Q: The target is an XRE family transcriptional regulator from Desulfobacterales.

Target sequence, whose residues take no prefix: MARAPENFAETVKEVRQQLGLSQEELAHELGVSFSTINRWENRKTVPFKLARRQFEAFCERMKEQGKLA

Starting antibody Fv, numbered sequentially along the heavy (H:) and light (L:) chains: VH: EVKLQESGGGLVQPGGSMKLSCVASGFTFSEYGMSWVRQSPEKGLEWVAEIRSKSKNYATHYAESVKGKFIISRDDSKSRLYLQMNSLRAEDTGIYYCVLAESIFSGFSYWGQGTSVTVSS VL: DIQLTQSPAFMAASPGEKVTITCSVSSSIIRSFLHWYQQKSETSPKPWIYGSSNLESGVPVRFSGSGSGTSYSLTISSMEAEDAATYYCQQLSGSPYTFGGGTKLEIK

Predicted starting complex, target first:
């Protein structure tokens, strides 16, 4: 049971900007390459299910810490 | 296919207690947080409580209006969600829905049919 | 707590008219946490638009959603009789998760 939002690129960018992270810093947090984050934000690629779940888990942790709204 | 079905509603006197149940199927129940949402003509839709998944240690959160009165719980072995409602008042009258959010970025993606709770006034 | 204010509370529209329903949020949230539901008489709310702009499966393309920060909207490009319903916005940014008061939309 999974659903990829059509505005994923915007979501990644908004989350990164709210957290004050560069694309490089977000890539480090997720264990992916800088170019992966860049391609996500520029709509060049859609993440595989595992990568999407890693991003969602990261966002959930940030919400729990009060860092993301 | 995800299915949620509530039961346990009915008529209750002010000050009374009632326990609602929701049976879930079509997904791995233990992996998802669950919520109760209620609806009345006067207040519309109102989120009531959530209980997080096993991996989140079953953490619970409540709307201020029900804190201290209602207890949300779950039994993962039976795929059931519960709401123990105590000290009921007229303003607790409404239709109670069992709901599931598929992910942090979805809304409440699945709703049961609801069970009606009437607290006589 | 995050408060959602919908406007208008009630409206009627003729077939073919453009309809816009707004949802104001008391503090800024990211658009992915703002959702819309459609509800018709004697049924449970149906997921309609998630993440401010993504249509749920089966929702007609005449519906769209937009917005960011504190201001969001649901638009019907051309009203049809079947669109008569109550629409609710909702935030899942933070507990307590809150709903707008609803907009009851009728067909003229």
């Amino acid at each position: 049971m999974a659903r990829a939002p059509e505005n994923f690129a915007e979501t990644v960018k908004e989350v990164r900007q709210q957290l004050g992270l560069s694309q490089e810093e977000l890539a480090h947090e997720l264990g992916v390459s800088f170019s992966t984050i860049n391609r996500w934000e520029n709509r060049k690629t859609v993440p595989f299910k595992l990568a999407r779940r890693q991003f969602e888990a990261f966002c959930e942790r940030m919400k729990e810490q009060g860092k993301l709204a | 296919e995800v299915k949620l079905q509530e039961s346990g509603g009915g008529l209750v006197q002010p000050g009374g207690s009632m326990k609602l149940s929701c049976v879930a199927s079509g997904f791995t129940f233990s992996e998802y947080g669950m919520s109760w949402v209620r609806q009345s003509p006067e207040k519309g839709l109102e989120w009531v409580a959530e209980i997080r998944s096993k991996s989140k240690n079953y953490a619970t959160h409540y709307a201020e209006s029900v804190k201290g009165k209602f207890i949300i719980s779950r039994d993962d072995s039976k795929s059931r969600l519960y709401l123990q409602m105590n000290s009921l008042r007229a303003e607790d009258t409404g239709i109670y829905y069992c709901v599931l959010a598929e992910s942090i970025f979805s809304g409440f993606s699945y709703w049961g049919q609801g069970t009606s709770v009437t607290v006589s006034s | 707590d995050i408060q959602l204010t919908q406007s208008p509370a009630f409206m009627a529209a003729s077939p073919g008219e453009k309809v816009t329903i707004t949802c104001s949020v008391s503090s800024s949230i990211i658009r992915s946490f703002l959702h819309w539901y459609q509800q018709k008489s004697e049924t449970s709310p149906k997921p309609w638009i998630y993440g401010s702009s993504n249509l749920e499966s089966g929702v007609p393309v005449r519906f769209s959603g937009s917005g960011s920060g504190t201001s969001y909207s649901l638009t019907i490009s051309s009203m049809e009789a079947e669109d008569a319903a109550t629409y609710y916005c909702q935030q899942l940014s933070g507990s307590p998760y809150t709903f707008g008061g609803g907009t009851k939309l009728e067909i003229k």

A: All structures and binding effects here are predicted by computation, not measured in a laboratory.

Q: What does L:Gly94Arg do in CDR-L3?

A: It is predicted to bind far better and becomes the incumbent. Glycine has no steady contact, while arginine just grazes Gly66 and Ala69. A positive charge may suit the target's C-terminus, but such light contact does not explain so large a gain.

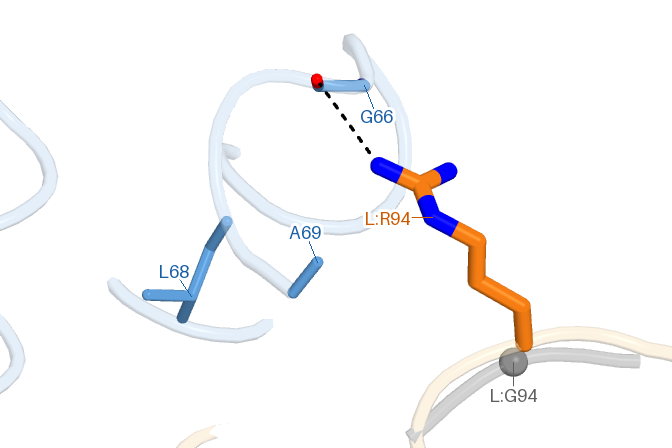
L:Gly94Arg near Gly66, Leu68 and Ala69, with the old side chain gray, the new one orange and target residues blue. These views use one predicted model apiece and draw its polar contacts as dashes; the text follows the consensus of the predictions, so the two can differ.

Q: How does H:Ser103Thr + L:Ser93Arg compare, in the two CDR3 loops?

A: It ranks worse, so the incumbent stays. H:Thr103 packs on Glu56, which serine only brushes. L:Arg93 keeps the backbone hydrogen bond to Lys63, packs on Lys63 and Ala69, and bonds to the Leu68 backbone. However, H:Phe105 loses Phe55, L:Phe33 loses Leu68, and L:Arg31 loses its backbone bond to Glu14. The new contacts may come at the expense of better ones.

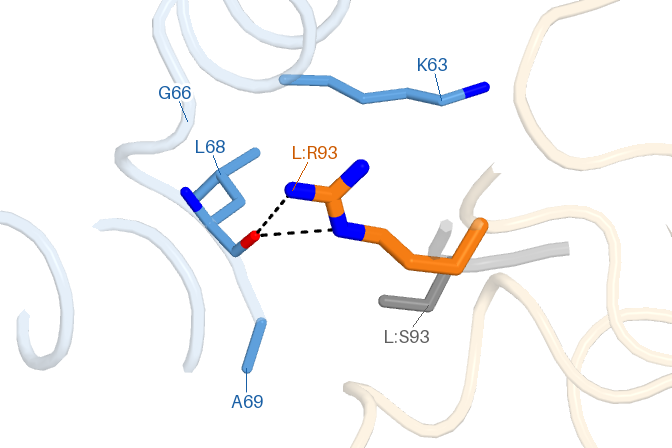
L:Ser93Arg with Lys63, Gly66, Leu68 and Ala69.

Q: What about the framework edit L:Tyr50Trp?

A: It comes out behind in the prediction and is dropped. Tyrosine rests on Pro5, and the larger indole reaches Arg3 as well. The contacts give no clear reason for the loss.

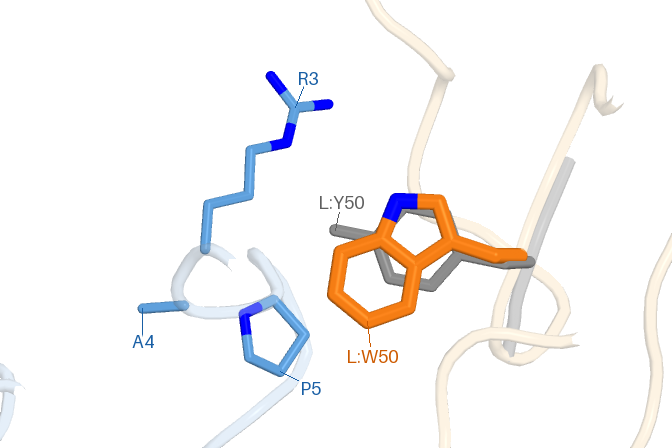
L:Tyr50Trp beside Arg3, Ala4 and Pro5.

Q: And L:Glu56Asp, in CDR-L2?

A: The ranking is about the same, and the incumbent stands. The edit shortens the side chain and keeps its charge, and neither acid holds a steady contact here.

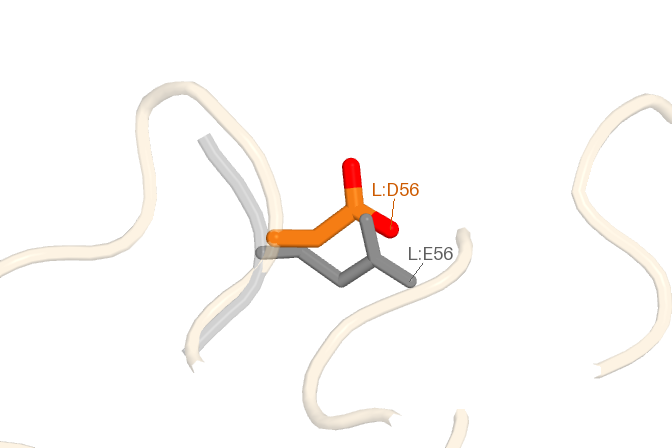
L:Glu56Asp, with no target residue close enough to draw.

Q: What happens with L:Ser32Thr + L:Asn54Thr, in CDR-L1 and CDR-L2?

A: This variant is predicted to bind worse and is set aside. L:Ser32 hydrogen-bonds to Thr11, whereas threonine only packs there. L:Thr54 retains Pro5 and the bond to the Glu6 backbone, but loses asparagine's bonds to the side chain and backbone of Asn7. The missing polar contacts plausibly outweigh new packing of L:Ile30 on Val15 and Gln18.

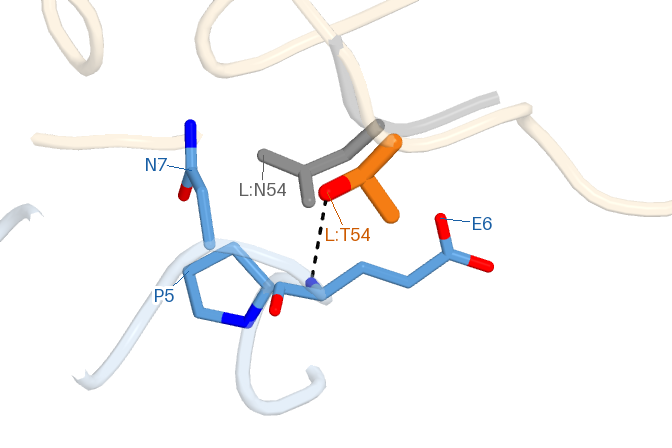
L:Asn54Thr with Pro5, Glu6 and Asn7.

Q: How does L:Arg31Ser + L:Leu92Asp + L:Ser93Ala fare, across CDR-L1 and CDR-L3?

A: It ranks better, and all three edits join the incumbent. L:Ser31 gives up arginine's salt bridge to Glu14 and its packing on Glu10 and Glu14, but hydrogen-bonds to Glu14 through both hydroxyl and backbone. L:Ser32 now bonds to Glu14 too, and L:Ile30 reaches Gln18. L:Asp92 keeps the backbone bond to Lys63, while L:Ala93 trades its own for packing on Ala69.

Elsewhere, H:Arg52 loses its bridge to Glu60, L:Tyr50 leaves Pro5, and L:Gly51 loses its bond to Asn7. Short hydrogen bonds around Glu14 and an acid near Lys63 may compensate, though no edit can be credited alone.

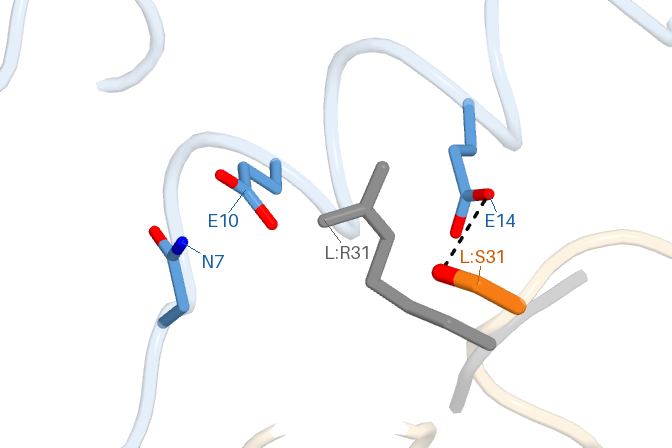
L:Arg31Ser with Asn7, Glu10 and Glu14.

Q: What comes of L:Ile30Val + L:Ser31Gly, both in CDR-L1?

A: The pair falls behind in the prediction and is not kept. Valine preserves isoleucine's packing on Glu14, Gln18 and Ala69, and the backbone bond with Ala69. Glycine has no hydroxyl, so only its backbone bonds to Glu14, and L:Ser32 lets go of that residue too. This looser hold may be the cost, despite restored contacts with Pro5 and Asn7.

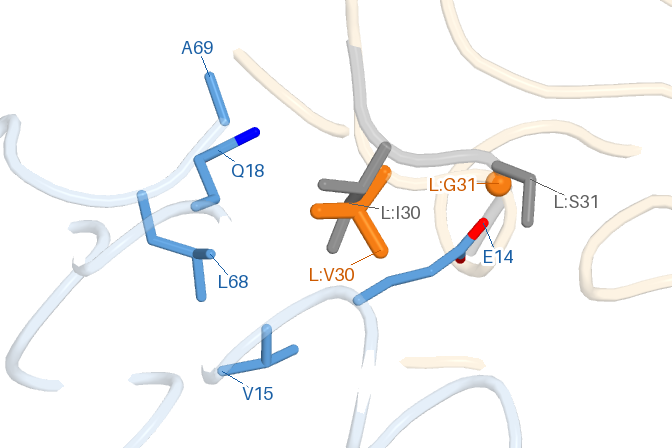
L:Ile30Val + L:Ser31Gly with Glu14, Val15, Gln18, Leu68 and Ala69.

Q: What about H:Ser109Glu in CDR-H3, as H:Ser109Glu + L:Tyr50Leu?

A: It comes out about level, leaving the incumbent in place. H:Ser109 skims Arg3, while L:Tyr50 packs on Arg3 and Glu6 and bonds to the Ala4 backbone. Neither replacement has a steady contact, and L:Ser32 switches from Glu14 to Asn7. New packing of L:Ile30 on Val15 and Leu68 may offset the losses.

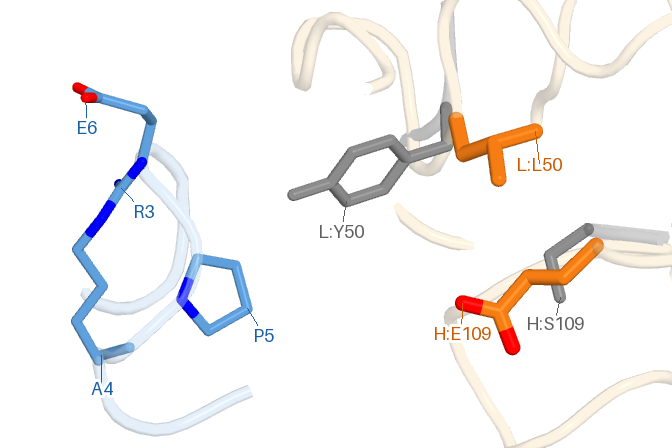
H:Ser109Glu + L:Tyr50Leu near Arg3, Ala4, Pro5 and Glu6.

Q: How does H:Tyr32His + L:Tyr50Trp rank, pairing CDR-H1 with the light framework?

A: It comes out ahead in the prediction and becomes the incumbent. H:His32 packs on Met1, as tyrosine does. L:Trp50 lies along Arg3, Ala4 and Pro5, giving up the Glu6 contact and the bond to Ala4. L:Ile30 gains Val15 and Leu68 and L:Gly51 regains Asn7, although L:Ser32 loses Glu14.

Tryptophan alone ranks worse in the earlier background, so any benefit from its broad ring probably depends on the histidine or on the edits adopted in between.

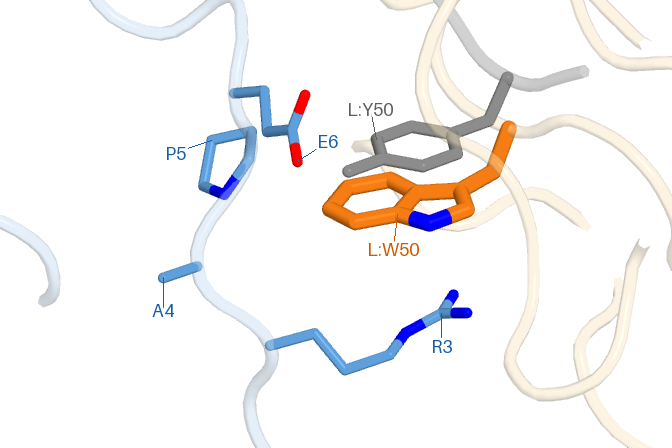
L:Tyr50Trp with Arg3, Ala4, Pro5 and Glu6.

Q: And L:Trp50Tyr + L:Asp92Gly + L:Ala93Lys?

A: Predicted binding is far worse, and the incumbent holds. Tyrosine packs on Arg3 and hydrogen-bonds to it, but leaves Ala4 and Pro5. L:Gly92 and L:Lys93 both make backbone bonds to Lys63, and the lysine still touches Ala69. Meanwhile H:Phe27 loses Met1, H:Ile104 loses Glu56, and H:Phe105 loses Phe55. Replacing a negative charge with a positive one near Lys63 may be unfavorable. The L:Arg93 variant also loses Phe55, hinting that a long basic residue here disturbs the fit.

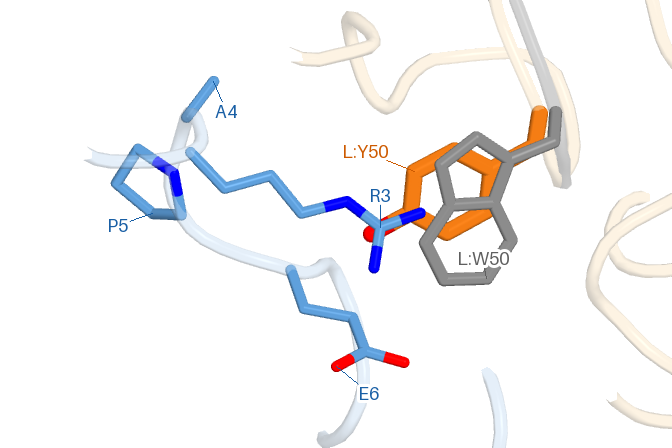
L:Trp50Tyr with Arg3, Ala4, Pro5 and Glu6.

Q: What does L:Glu56Asp do in this background?

A: It ranks about the same and is not adopted. Glutamate now forms a salt bridge with Arg3, and aspartate does too, so side-chain length seems to matter little.

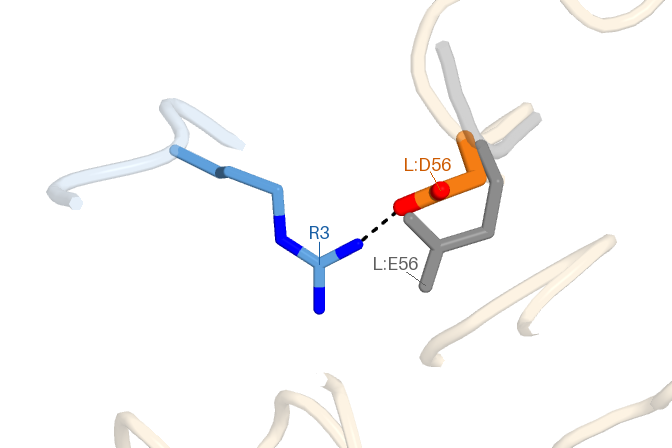
L:Glu56Asp with Arg3.

Q: How about H:Tyr110Met + L:Ser32Phe + L:Ser52Asn, in CDR-H3, CDR-L1 and CDR-L2?

A: This variant ranks far worse and is discarded. Neither residue at H:110 has a steady contact, and L:Asn52 loses serine's faint touch on Asn7. L:Phe32 packs on Pro5, Asn7 and Thr11 but cannot make serine's hydrogen bond to Thr11, and H:Phe105 loses Thr11. The ring may crowd a small polar site, though the other edits could contribute.

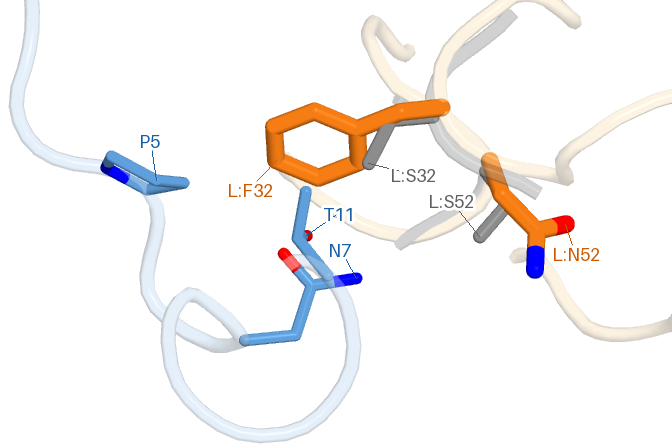
L:Ser32Phe + L:Ser52Asn with Pro5, Asn7 and Thr11.

Q: What does L:Ile30Arg + L:Ser32Pro + L:Phe33Tyr do to CDR-L1?

A: It is predicted to bind far worse, so the incumbent remains. No reliable pose emerges, leaving the new contacts unknown. In the incumbent, L:Ile30 sits among Glu14, Val15, Gln18, Leu68 and Ala69, L:Ser32 bonds to Thr11, and L:Phe33 packs on Lys63, Leu68 and Ala69. Adding a charge and a hydroxyl to largely nonpolar packing, while constraining the loop with proline, could all do harm.

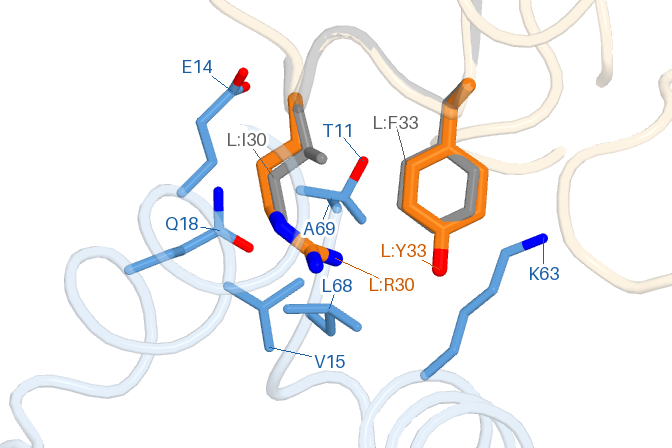
L:Ile30Arg and L:Phe33Tyr overlaid on the incumbent's pose, with Thr11, Glu14, Val15, Gln18, Lys63, Leu68 and Ala69.

Q: And H:Ser103Gly + H:Ser109Asn, within CDR-H3?

A: The pair ranks worse and is left out. The serines only brush Glu56 and Arg3 respectively, and their replacements have no steady contact. H:Glu102 loses its salt bridge to Arg3, H:Phe27 loses Met1, and L:Ile30 loses Val15, although L:Ile29 gains Ala69. The effect may be indirect, through the loop's shape.

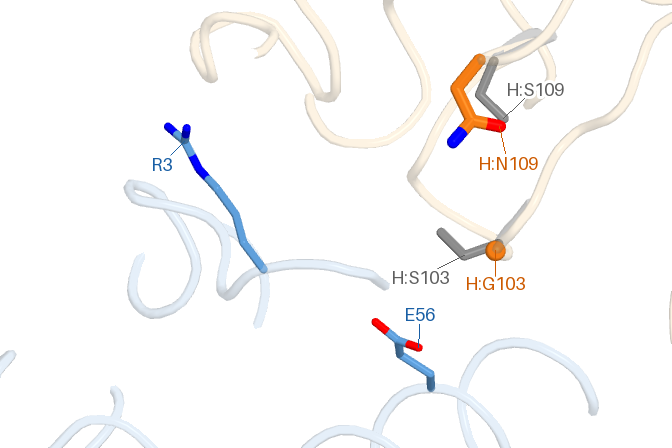
H:Ser103Gly + H:Ser109Asn near Arg3 and Glu56.

Q: What is the result of L:Phe33Gln + L:Asn54Ser + L:Asp92Trp?

A: It comes out far behind in the prediction and is not carried forward. Its placement on the target is too uncertain to assign contacts. The edits remove the ring that packs on Lys63, Leu68 and Ala69, shorten the residue that bonds to Glu6 and Asn7, and put bulk where L:Asp92 bonds to Lys63. Both variants lacking a dependable pose replace L:Phe33, which suggests its importance without isolating it.

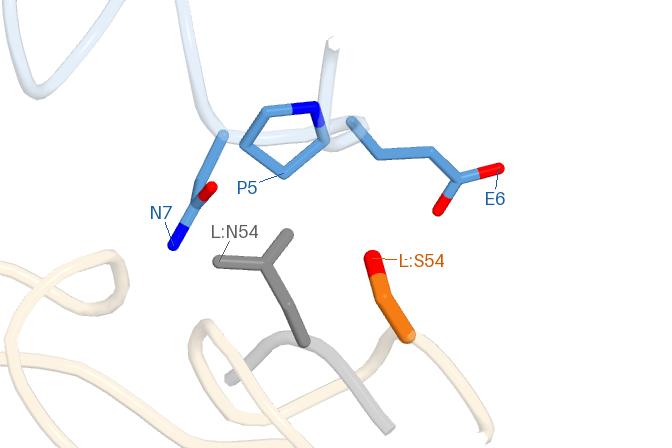
L:Asn54Ser with Pro5, Glu6 and Asn7.

Q: What about H:Ile104Val, in CDR-H3?

A: It is predicted to bind worse, and isoleucine stays. Isoleucine spans Glu56, Cys59, Glu60 and Lys63, while valine, a carbon smaller, keeps only the glutamates. L:Ile30 also loses Val15. The lost packing seems to outweigh a regained bridge from H:Arg52 to Glu60 and contact between L:Arg94 and Ala69.

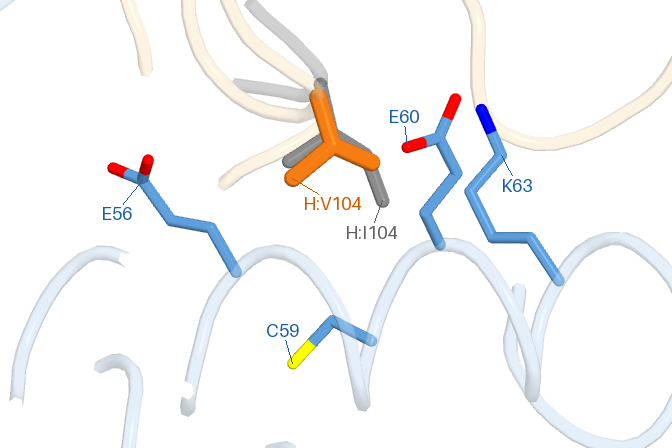
H:Ile104Val with Glu56, Cys59, Glu60 and Lys63.

Q: Which design is best overall?

A: The incumbent, with H:Tyr32His + L:Arg31Ser + L:Tyr50Trp + L:Leu92Asp + L:Ser93Ala + L:Gly94Arg. It is predicted to bind far better than the start, with a confidently modelled interface.

Its sequence: VH: EVKLQESGGGLVQPGGSMKLSCVASGFTFSEHGMSWVRQSPEKGLEWVAEIRSKSKNYATHYAESVKGKFIISRDDSKSRLYLQMNSLRAEDTGIYYCVLAESIFSGFSYWGQGTSVTVSS VL: DIQLTQSPAFMAASPGEKVTITCSVSSSIISSFLHWYQQKSETSPKPWIWGSSNLESGVPVRFSGSGSGTSYSLTISSMEAEDAATYYCQQDARSPYTFGGGTKLEIK

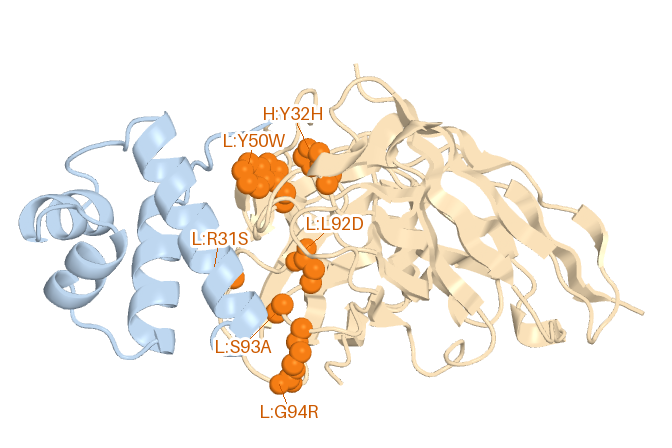
The whole final complex, with the target pale blue, the binder pale orange and side chains that differ from the start as orange spheres.

Q: What does this target want from a binder?

A: The predictions favor hydrophobic side chains on its helices and C-terminal end: H:Ile104 and H:Phe105 around Cys59, L:Ile30 by Val15 and Leu68, and L:Phe33 by Lys63 and Leu68. They favor small hydrogen-bonding residues alongside, with L:Ser31 at Glu14, L:Ser32 at Thr11 and L:Asn54 at Asn7. In CDR-L3, L:Arg94 brings a large gain by itself, while L:Asp92 and L:Ala93 are supported only as part of a group.

The N-terminal tail meets the rings of H:Phe27, H:His32 and L:Trp50, whose value depends on context. Arg3 pairs with H:Glu102 and either acid at L:56, and Glu64 with H:Arg52 and H:Lys56.

The predictions argue against shortening H:Ile104. Less directly, since those edits come in combinations, they disfavor long basic residues at L:93 and replacing L:Ser32, L:Phe33, L:Asn54 or H:Ser103.